Biochemist: The target is a Spermatogenesis-associated protein 20-like TRX domain-containing protein from Bacillaceae.

Its sequence is: MQSYLEEDRHSADYNWLVQSKSPYLKKHETNPVNWLEWSNEAFEKARREGKLVFISIGDTTCHLCSVMAHELFEDEEVAKILNKKFVSIKVDREERPDINNIYIRACQINTDYIDCPLSVFLTSEKQPLYVGTYIPKLSRNGITGFIDVITKLYDKYTIG

The starting minibinder is: GMEDLTKDERQYVYEKFKELLEGLDKGDEKKFEKAFNALKEFSKKHNVSAEELFEVYFQILFQ

In silico complex, binder last:
């Protein structure tokens, strides 16, 4: 038990999903994104480091979760930006339906909404900046892509 | 589509999304539902998808 609580400050910035027991979360343990699970410690880290928080919510039955993970979270360029500017949190909606239920309501504006994945951007104090579903990597056809979203949110909502 | 929205209509969408997110932040169910219903009605009236409404929000936010 103590070995799980022992912290190495040099390893604090890595993908923590390797320790998860969720089959969904473990599928992402090799992503270059430094995923954390939802915790007070994750938000405290964002506050200390002057970062925003990105939350990706899904489960194993979600086709677009797989599409988005392949397009974004396996991509080294996206991961570099996320790791530098955000604390990134992965949530299994089957384990945390409470968290999913907070944010899914914002996405139900039309009758044919997609209910997964949820892409949530927060301040370190949990103030929502954006709640949506699928976001493509690059901007096109008048729709803002994920790289532009994370870059512009960071620039607008941080001091630096 | 969203390209047909006027400047005032775009500003309205932006303000309603801000109200929605503030309601979510504060746990203010009345504020959230009022903004949500306004956006839903706007979506139907103007034949604009939820994705397009979010894009209008982003465009104003980053001006």
């Amino acid at each position: 038990m103590q070995s799980y609580l022992e912290e190495d400050r040099h390893s604090a910035d890595y993908n923590w999903l390797v320790q998860s027991k969720s089959p969904y979360l473990k599928k992402h343990e090799t992503n270059p994104v430094n995923w954390l699970e939802w915790s007070n410690e994750a938000f405290e880290k964002a506050r200390r480091e002057g970062k925003l928080v990105f939350i990706s919510i899904g489960d194993t039955t979600c086709h677009l979760c797989s599409v988005m993970a392949h397009e974004l979270f396996e991509d080294e360029e996206v991961a570099k930006i996320l790791n530098k500017k955000f604390v990134s949190i992965k949530v299994d909606r089957e384990e945390r339906p409470d968290i999913n239920n907070i944010y899914i309501r914002a996405c139900q504006i039309n009758t044919d909404y997609i209910d997964c994945p949820l892409s949530v951007f927060l301040t370190s104090e949990k103030q929502p900046l954006y709640v949506g579903t699928y976001i493509p990597k690059l901007s096109r056809n008048g729709i803002t892509g994920f790289i532009d979203v994370i870059t512009k949110l960071y620039d607008k909502y941080t001091i630096g | 589509g969203m390209e047909d929205l006027t400047k005032d209509e775009r500003q309205y969408v932006y303000e309603k999304f801000k109200e929605l997110l503030e309601g979510l932040d504060k746990g203010d169910e009345k504020k959230f539902e009022k903004a949500f219903n306004a956006l839903k009605e706007f979506s139907k009236k103007h034949n604009v998808s939820a994705e397009e409404l979010f894009e209008v929000y982003f465009q104003i936010l980053f001006q």

Structural biologist: All the structures and binding changes here are computed predictions, not laboratory measurements.

Biochemist: With that binder as the template, what does E55D do?

Structural biologist: Binder E55, on helix 3, lies against the target loop G142, I143 and T144, hydrogen-bonding to T144's backbone and side chain. The mutant ranks about the same. Aspartate keeps those bonds without the packing, so glutamate's extra length seems unnecessary.

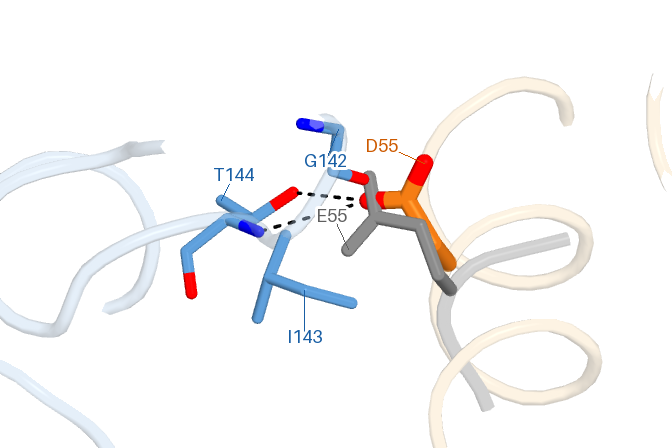
E55D, with the old side chain gray, the new one orange, and target G142, I143 and T144 blue. These views use one predicted model apiece and draw its polar contacts as dashes; only those that persist from model to model count as bonds in the text.

Biochemist: And E55P?

Structural biologist: Replacing the same loop-contacting glutamate with proline is predicted to weaken binding. P55 only grazes target G142. The T144 bonds vanish, but the likelier problem is proline itself, which lacks an amide hydrogen and can distort a helix.

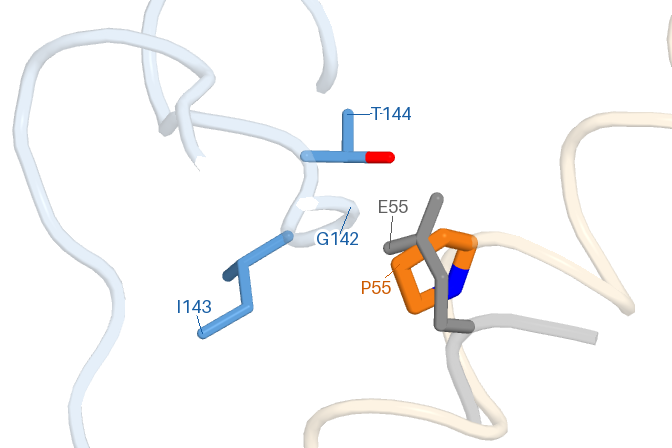
E55P beside target G142, I143 and T144.

Biochemist: What about the neighbouring substitution F54R?

Structural biologist: Binder F54 rests on target strand residues Y130 and V131. The modelled interaction gets stronger, and this mutant becomes the template. Arginine only brushes target C107 and Y130 through T133, so contacts alone don't explain the gain. A flexible, charged side chain may suit this spot better than a rigid ring.

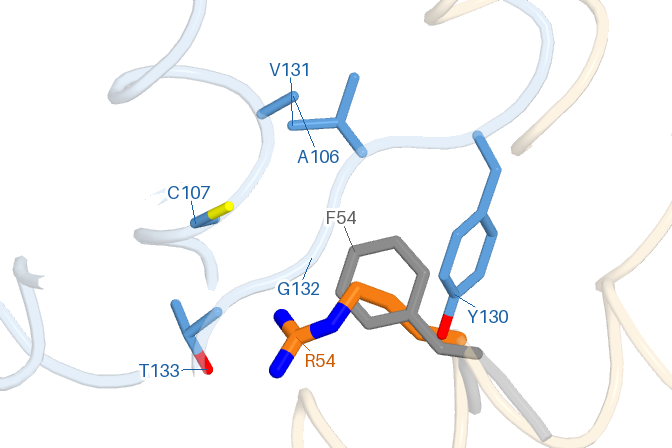
F54R among target C107, Y130, V131, G132 and T133.

Biochemist: How does D25G fare?

Structural biologist: The aspartate, on helix 1, meets target loop residues Q127 and P128. The mutant ranks better, so G25 joins the template. Glycine hardly reaches the loop, but binder L21 gains a backbone hydrogen bond to target Q127 and contact with L129. Removing the side chain probably lets the helix settle closer.

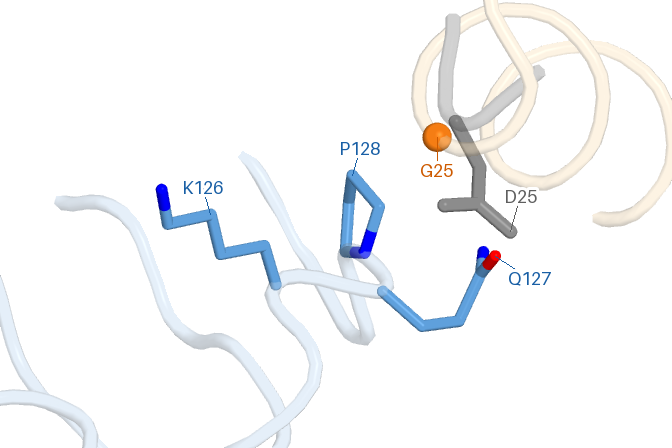
D25G near target K126, Q127 and P128.

Biochemist: And E22L, on the same helix?

Structural biologist: That glutamate only skims target Q127. Predicted binding is essentially unchanged, and E22 stays. Leucine makes equally little contact, so it apparently finds nothing to bury itself against.

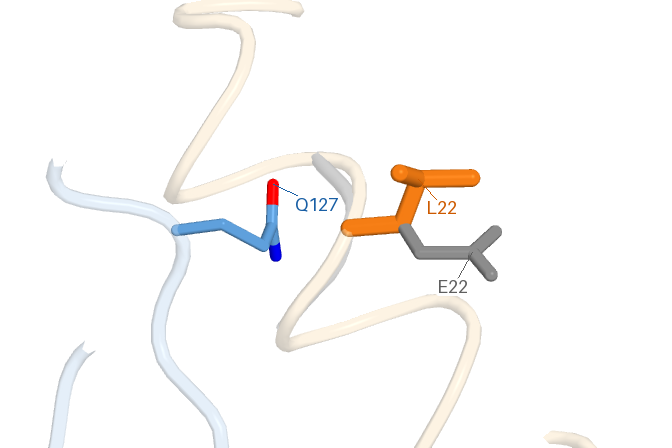
E22L next to target Q127.

Biochemist: What happens with F32I?

Structural biologist: Binder F32, on helix 2, leans on target R105 and A106. This mutant ranks level with the template. Isoleucine scarcely reaches R105, and binder L24 loses target Y103 and P128. New contacts, including binder L53 with target I109, may compensate.

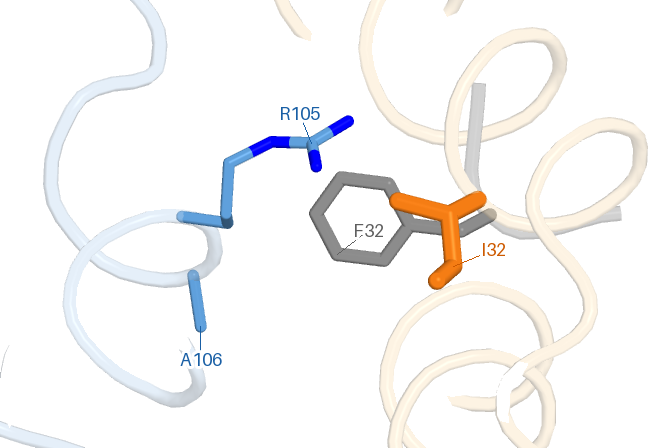
F32I with target R105 and A106.

Biochemist: What does Y57V do?

Structural biologist: The tyrosine hydrogen-bonds to the backbone of target L129 and sits against Y130. The modelled interaction holds steady. Valine has no lasting target contact, but binder L21, L53 and R54 gain packing, which perhaps offsets the losses.

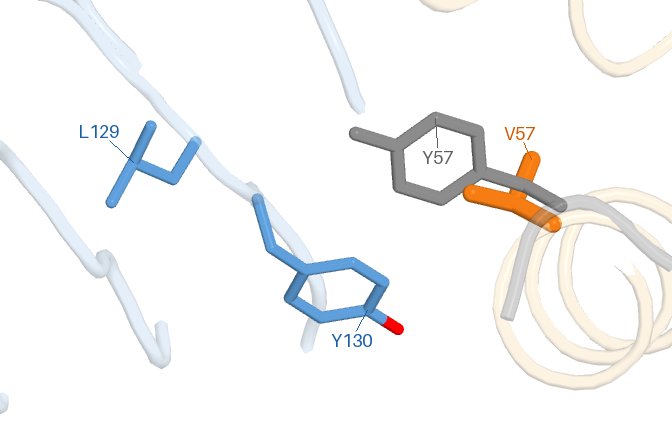
Y57V by target L129 and Y130.

Biochemist: And L61K, further along helix 3?

Structural biologist: The leucine touches target K156 and hydrogen-bonds to it through its own backbone. The ranking hardly moves. Lysine instead lies against target Y157 and bonds to it, seemingly an even trade.

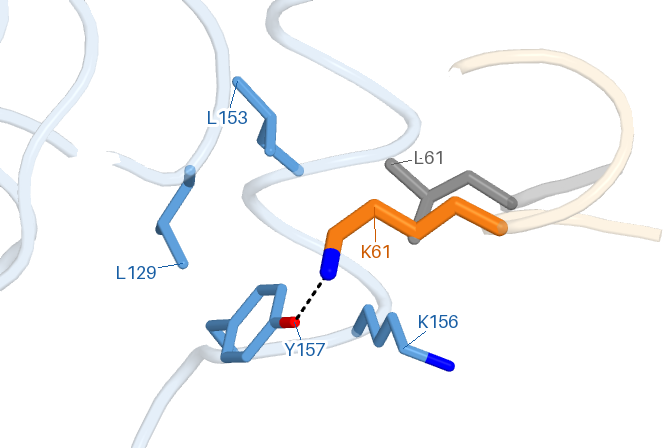
L61K near target K156 and Y157.

Biochemist: What comes of A50L?

Structural biologist: Binder A50 has only glancing contact with target C107, N110 and D112. No real change in binding is predicted. Leucine reaches target C107 and I109, but hydrogen bonds from binder S43 to target N110 and binder R54 to target Y130 disappear, possibly cancelling the benefit.

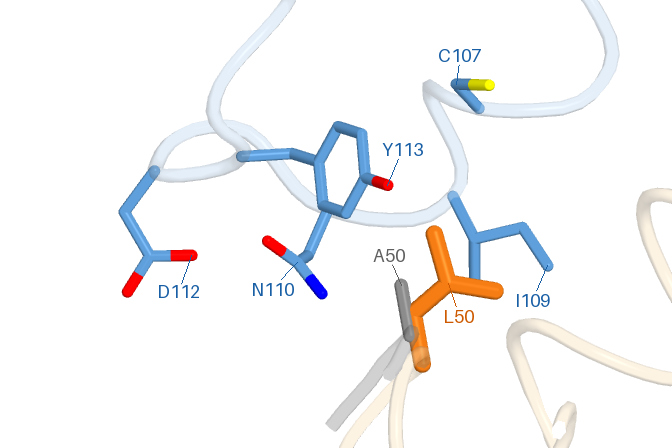
A50L among target C107, I109, N110 and D112.

Biochemist: How about E29Q?

Structural biologist: This helix 2 glutamate forms a salt bridge with target R105. The mutant ranks much like the template. Glutamine keeps no stable target contact, while binder F36 picks up R105. The bridge appears dispensable, as solvent-exposed ones often are.

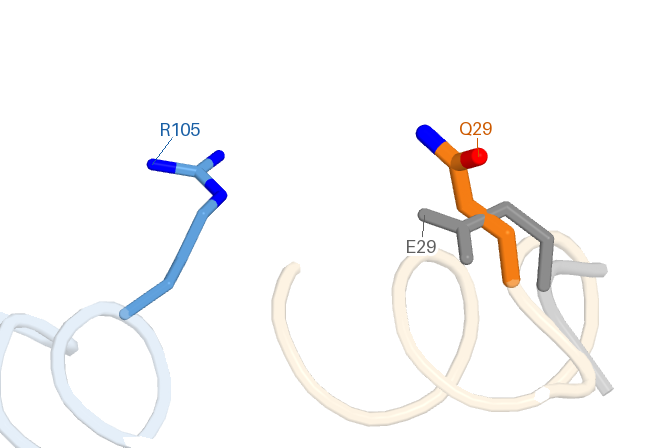
E29Q beside target R105.

Biochemist: What about A50S?

Structural biologist: The template still has alanine, just within reach of target C107, N110 and D112. Modelled binding stays about the same. Serine lightly touches target C107 through N110, and its hydroxyl finds no steady partner there, which may be why it adds little.

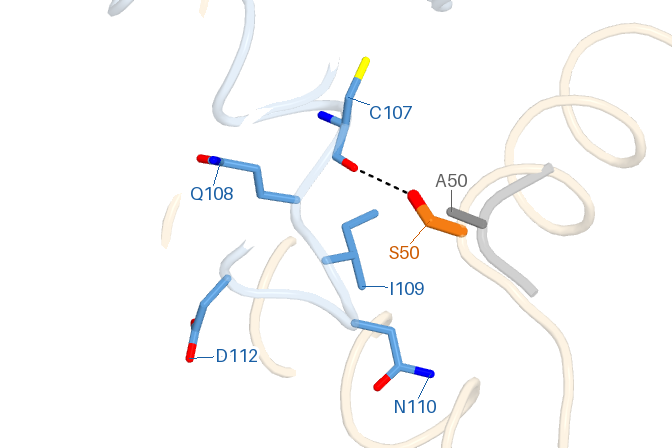
A50S alongside target C107, Q108, I109, N110 and D112.

Biochemist: And F32H?

Structural biologist: This replaces the phenyl ring lying on target R105 and A106. The modelled interaction gets weaker, so F32 stays. Histidine still contacts R105 and even bonds to its backbone, but the A106 contact goes, as does binder S43's bond to target N110. Since isoleucine is tolerated with less contact, the position probably prefers a nonpolar side chain.

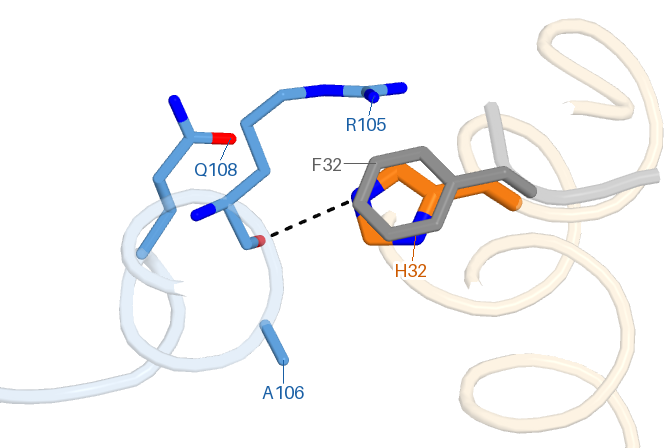
F32H with target R105, A106 and Q108.

Biochemist: What is the result of F58L?

Structural biologist: Binder F58, on helix 3, contacts target Y130 and V149. The substitution is predicted to strengthen binding and enters the template. Leucine keeps only Y130. Binder R54 now meets target C107 and switches its hydrogen bond from Y130 to T133, and binder Q59 bonds to target G142's backbone, though binder L61 loses its bond to K156. The smaller side chain may let the helix seat more comfortably.

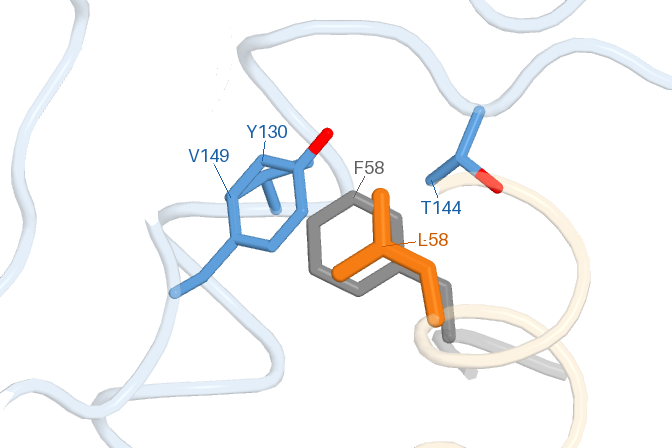
F58L near target Y130, T144 and V149.

Biochemist: How does R54K compare with that template?

Structural biologist: The arginine lies against target C107 and Y130 and bonds to T133. The two designs rank about equally, and R54 remains. Lysine retains just Y130, suggesting that a long, positively charged side chain matters more than arginine's particular bond.

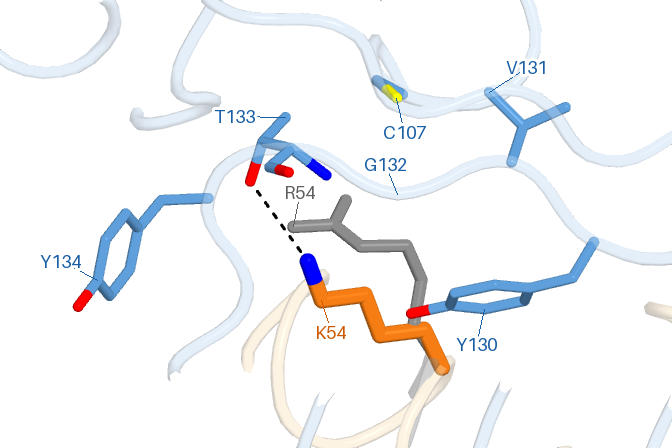
R54K among target C107, Y130 and T133.

Biochemist: What does F36M do?

Structural biologist: This helix 2 ring covers target loop residues Q108 and I109. Predicted binding barely shifts. Methionine keeps both and adds A106, while binder R54 loses target C107 and T133. A flexible hydrophobic chain seems an adequate stand-in.

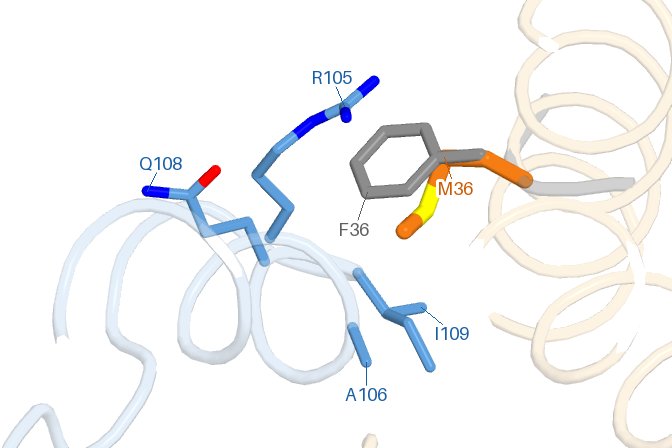
F36M by target A106, Q108 and I109.

Biochemist: And E55L?

Structural biologist: In this template, the glutamate contacts target I143 and T144 and still hydrogen-bonds to T144. The mutant ranks neither better nor worse. Leucine rests on I143 without those bonds, which supports the idea that proline's penalty comes from its effect on the backbone.

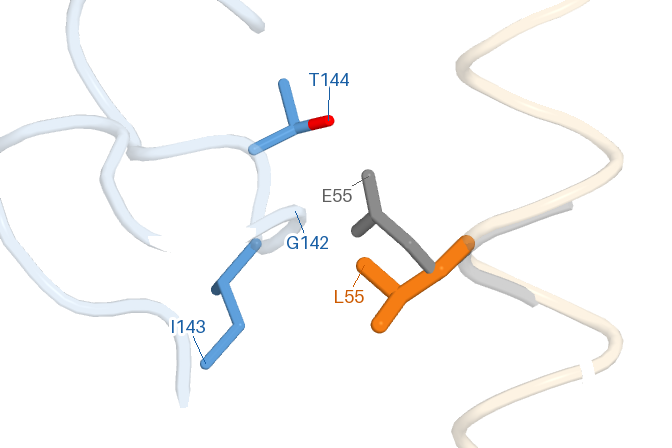
E55L beside target G142, I143 and T144.

Biochemist: What happens with A50T?

Structural biologist: The alanine now just grazes target C107 and N110. The modelled interaction is about as strong as before. Threonine hydrogen-bonds to target N110 and D112, also engaging D112 through its backbone. Those bonds may only repay the cost of taking polar groups out of water.

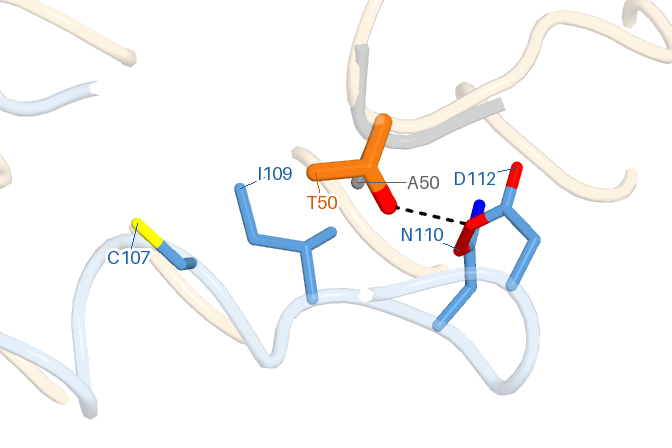
A50T with target C107, N110 and D112.

Biochemist: How does L39Y fare?

Structural biologist: Binder L39, on helix 2, sits against target I109. The ranking is similar, so leucine stays. Tyrosine touches the same residue, and its ring and hydroxyl apparently offer nothing extra.

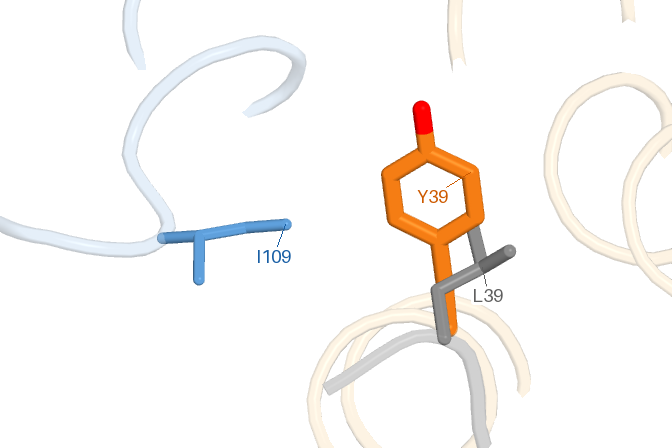
L39Y next to target I109.

Biochemist: And F36L?

Structural biologist: The template still has phenylalanine over target Q108 and I109. Binding is predicted to stay much the same. Leucine only skims those residues and R105, while binder F32 gains contact with target A106, perhaps making up the difference.

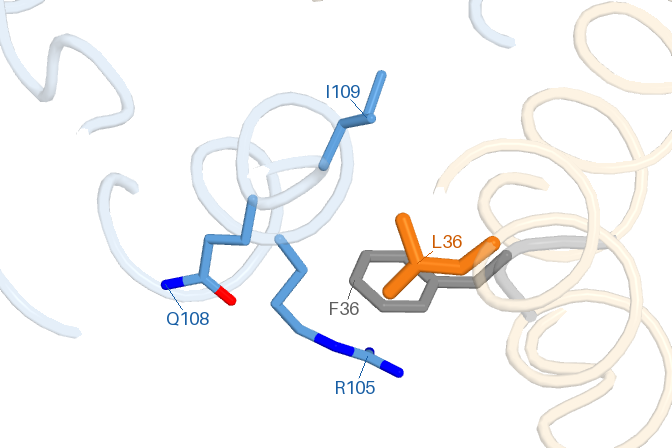
F36L near target R105, Q108 and I109.

Biochemist: Which design is best overall?

Structural biologist: The one carrying F54R, D25G and F58L. It ranks far better than the start, and its interface is predicted with confidence.

Its sequence is: GMEDLTKDERQYVYEKFKELLEGLGKGDEKKFEKAFNALKEFSKKHNVSAEELREVYLQILFQ

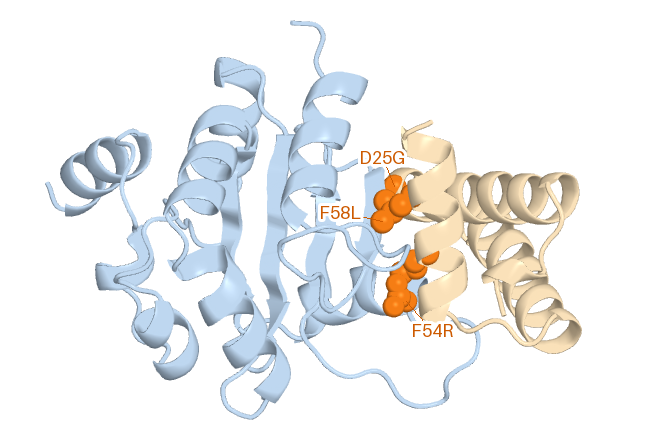
The final complex, with the target pale blue, the binder pale orange, and the substitutions D25G, F54R and F58L as orange spheres.

Biochemist: So what does this target want from a binder?

Structural biologist: The predictions favor a largely hydrophobic face across all three helices. Binder L20, L21 and L24 cover target I102, Y103, A106 and P128. Binder F32 meets target R105, while binder F36, L39, K40 and L53 surround target I109. Binder Y57 and L58 rest on target Y130, and binder L61 and F62 meet the target helix from V149 to K156.

Within that face, they favor glycine at binder position 25, leucine over phenylalanine at 58, a long, positively charged side chain at 54, and a nonpolar one at 32. Position 36 accepts several hydrophobic residues, and 55 takes either acid or leucine. They disfavor proline at 55 and histidine at 32, and give no clear reward for extra bulk or hydrogen bonds at 50. How the helices fit against this target seems to count for more than any single polar contact.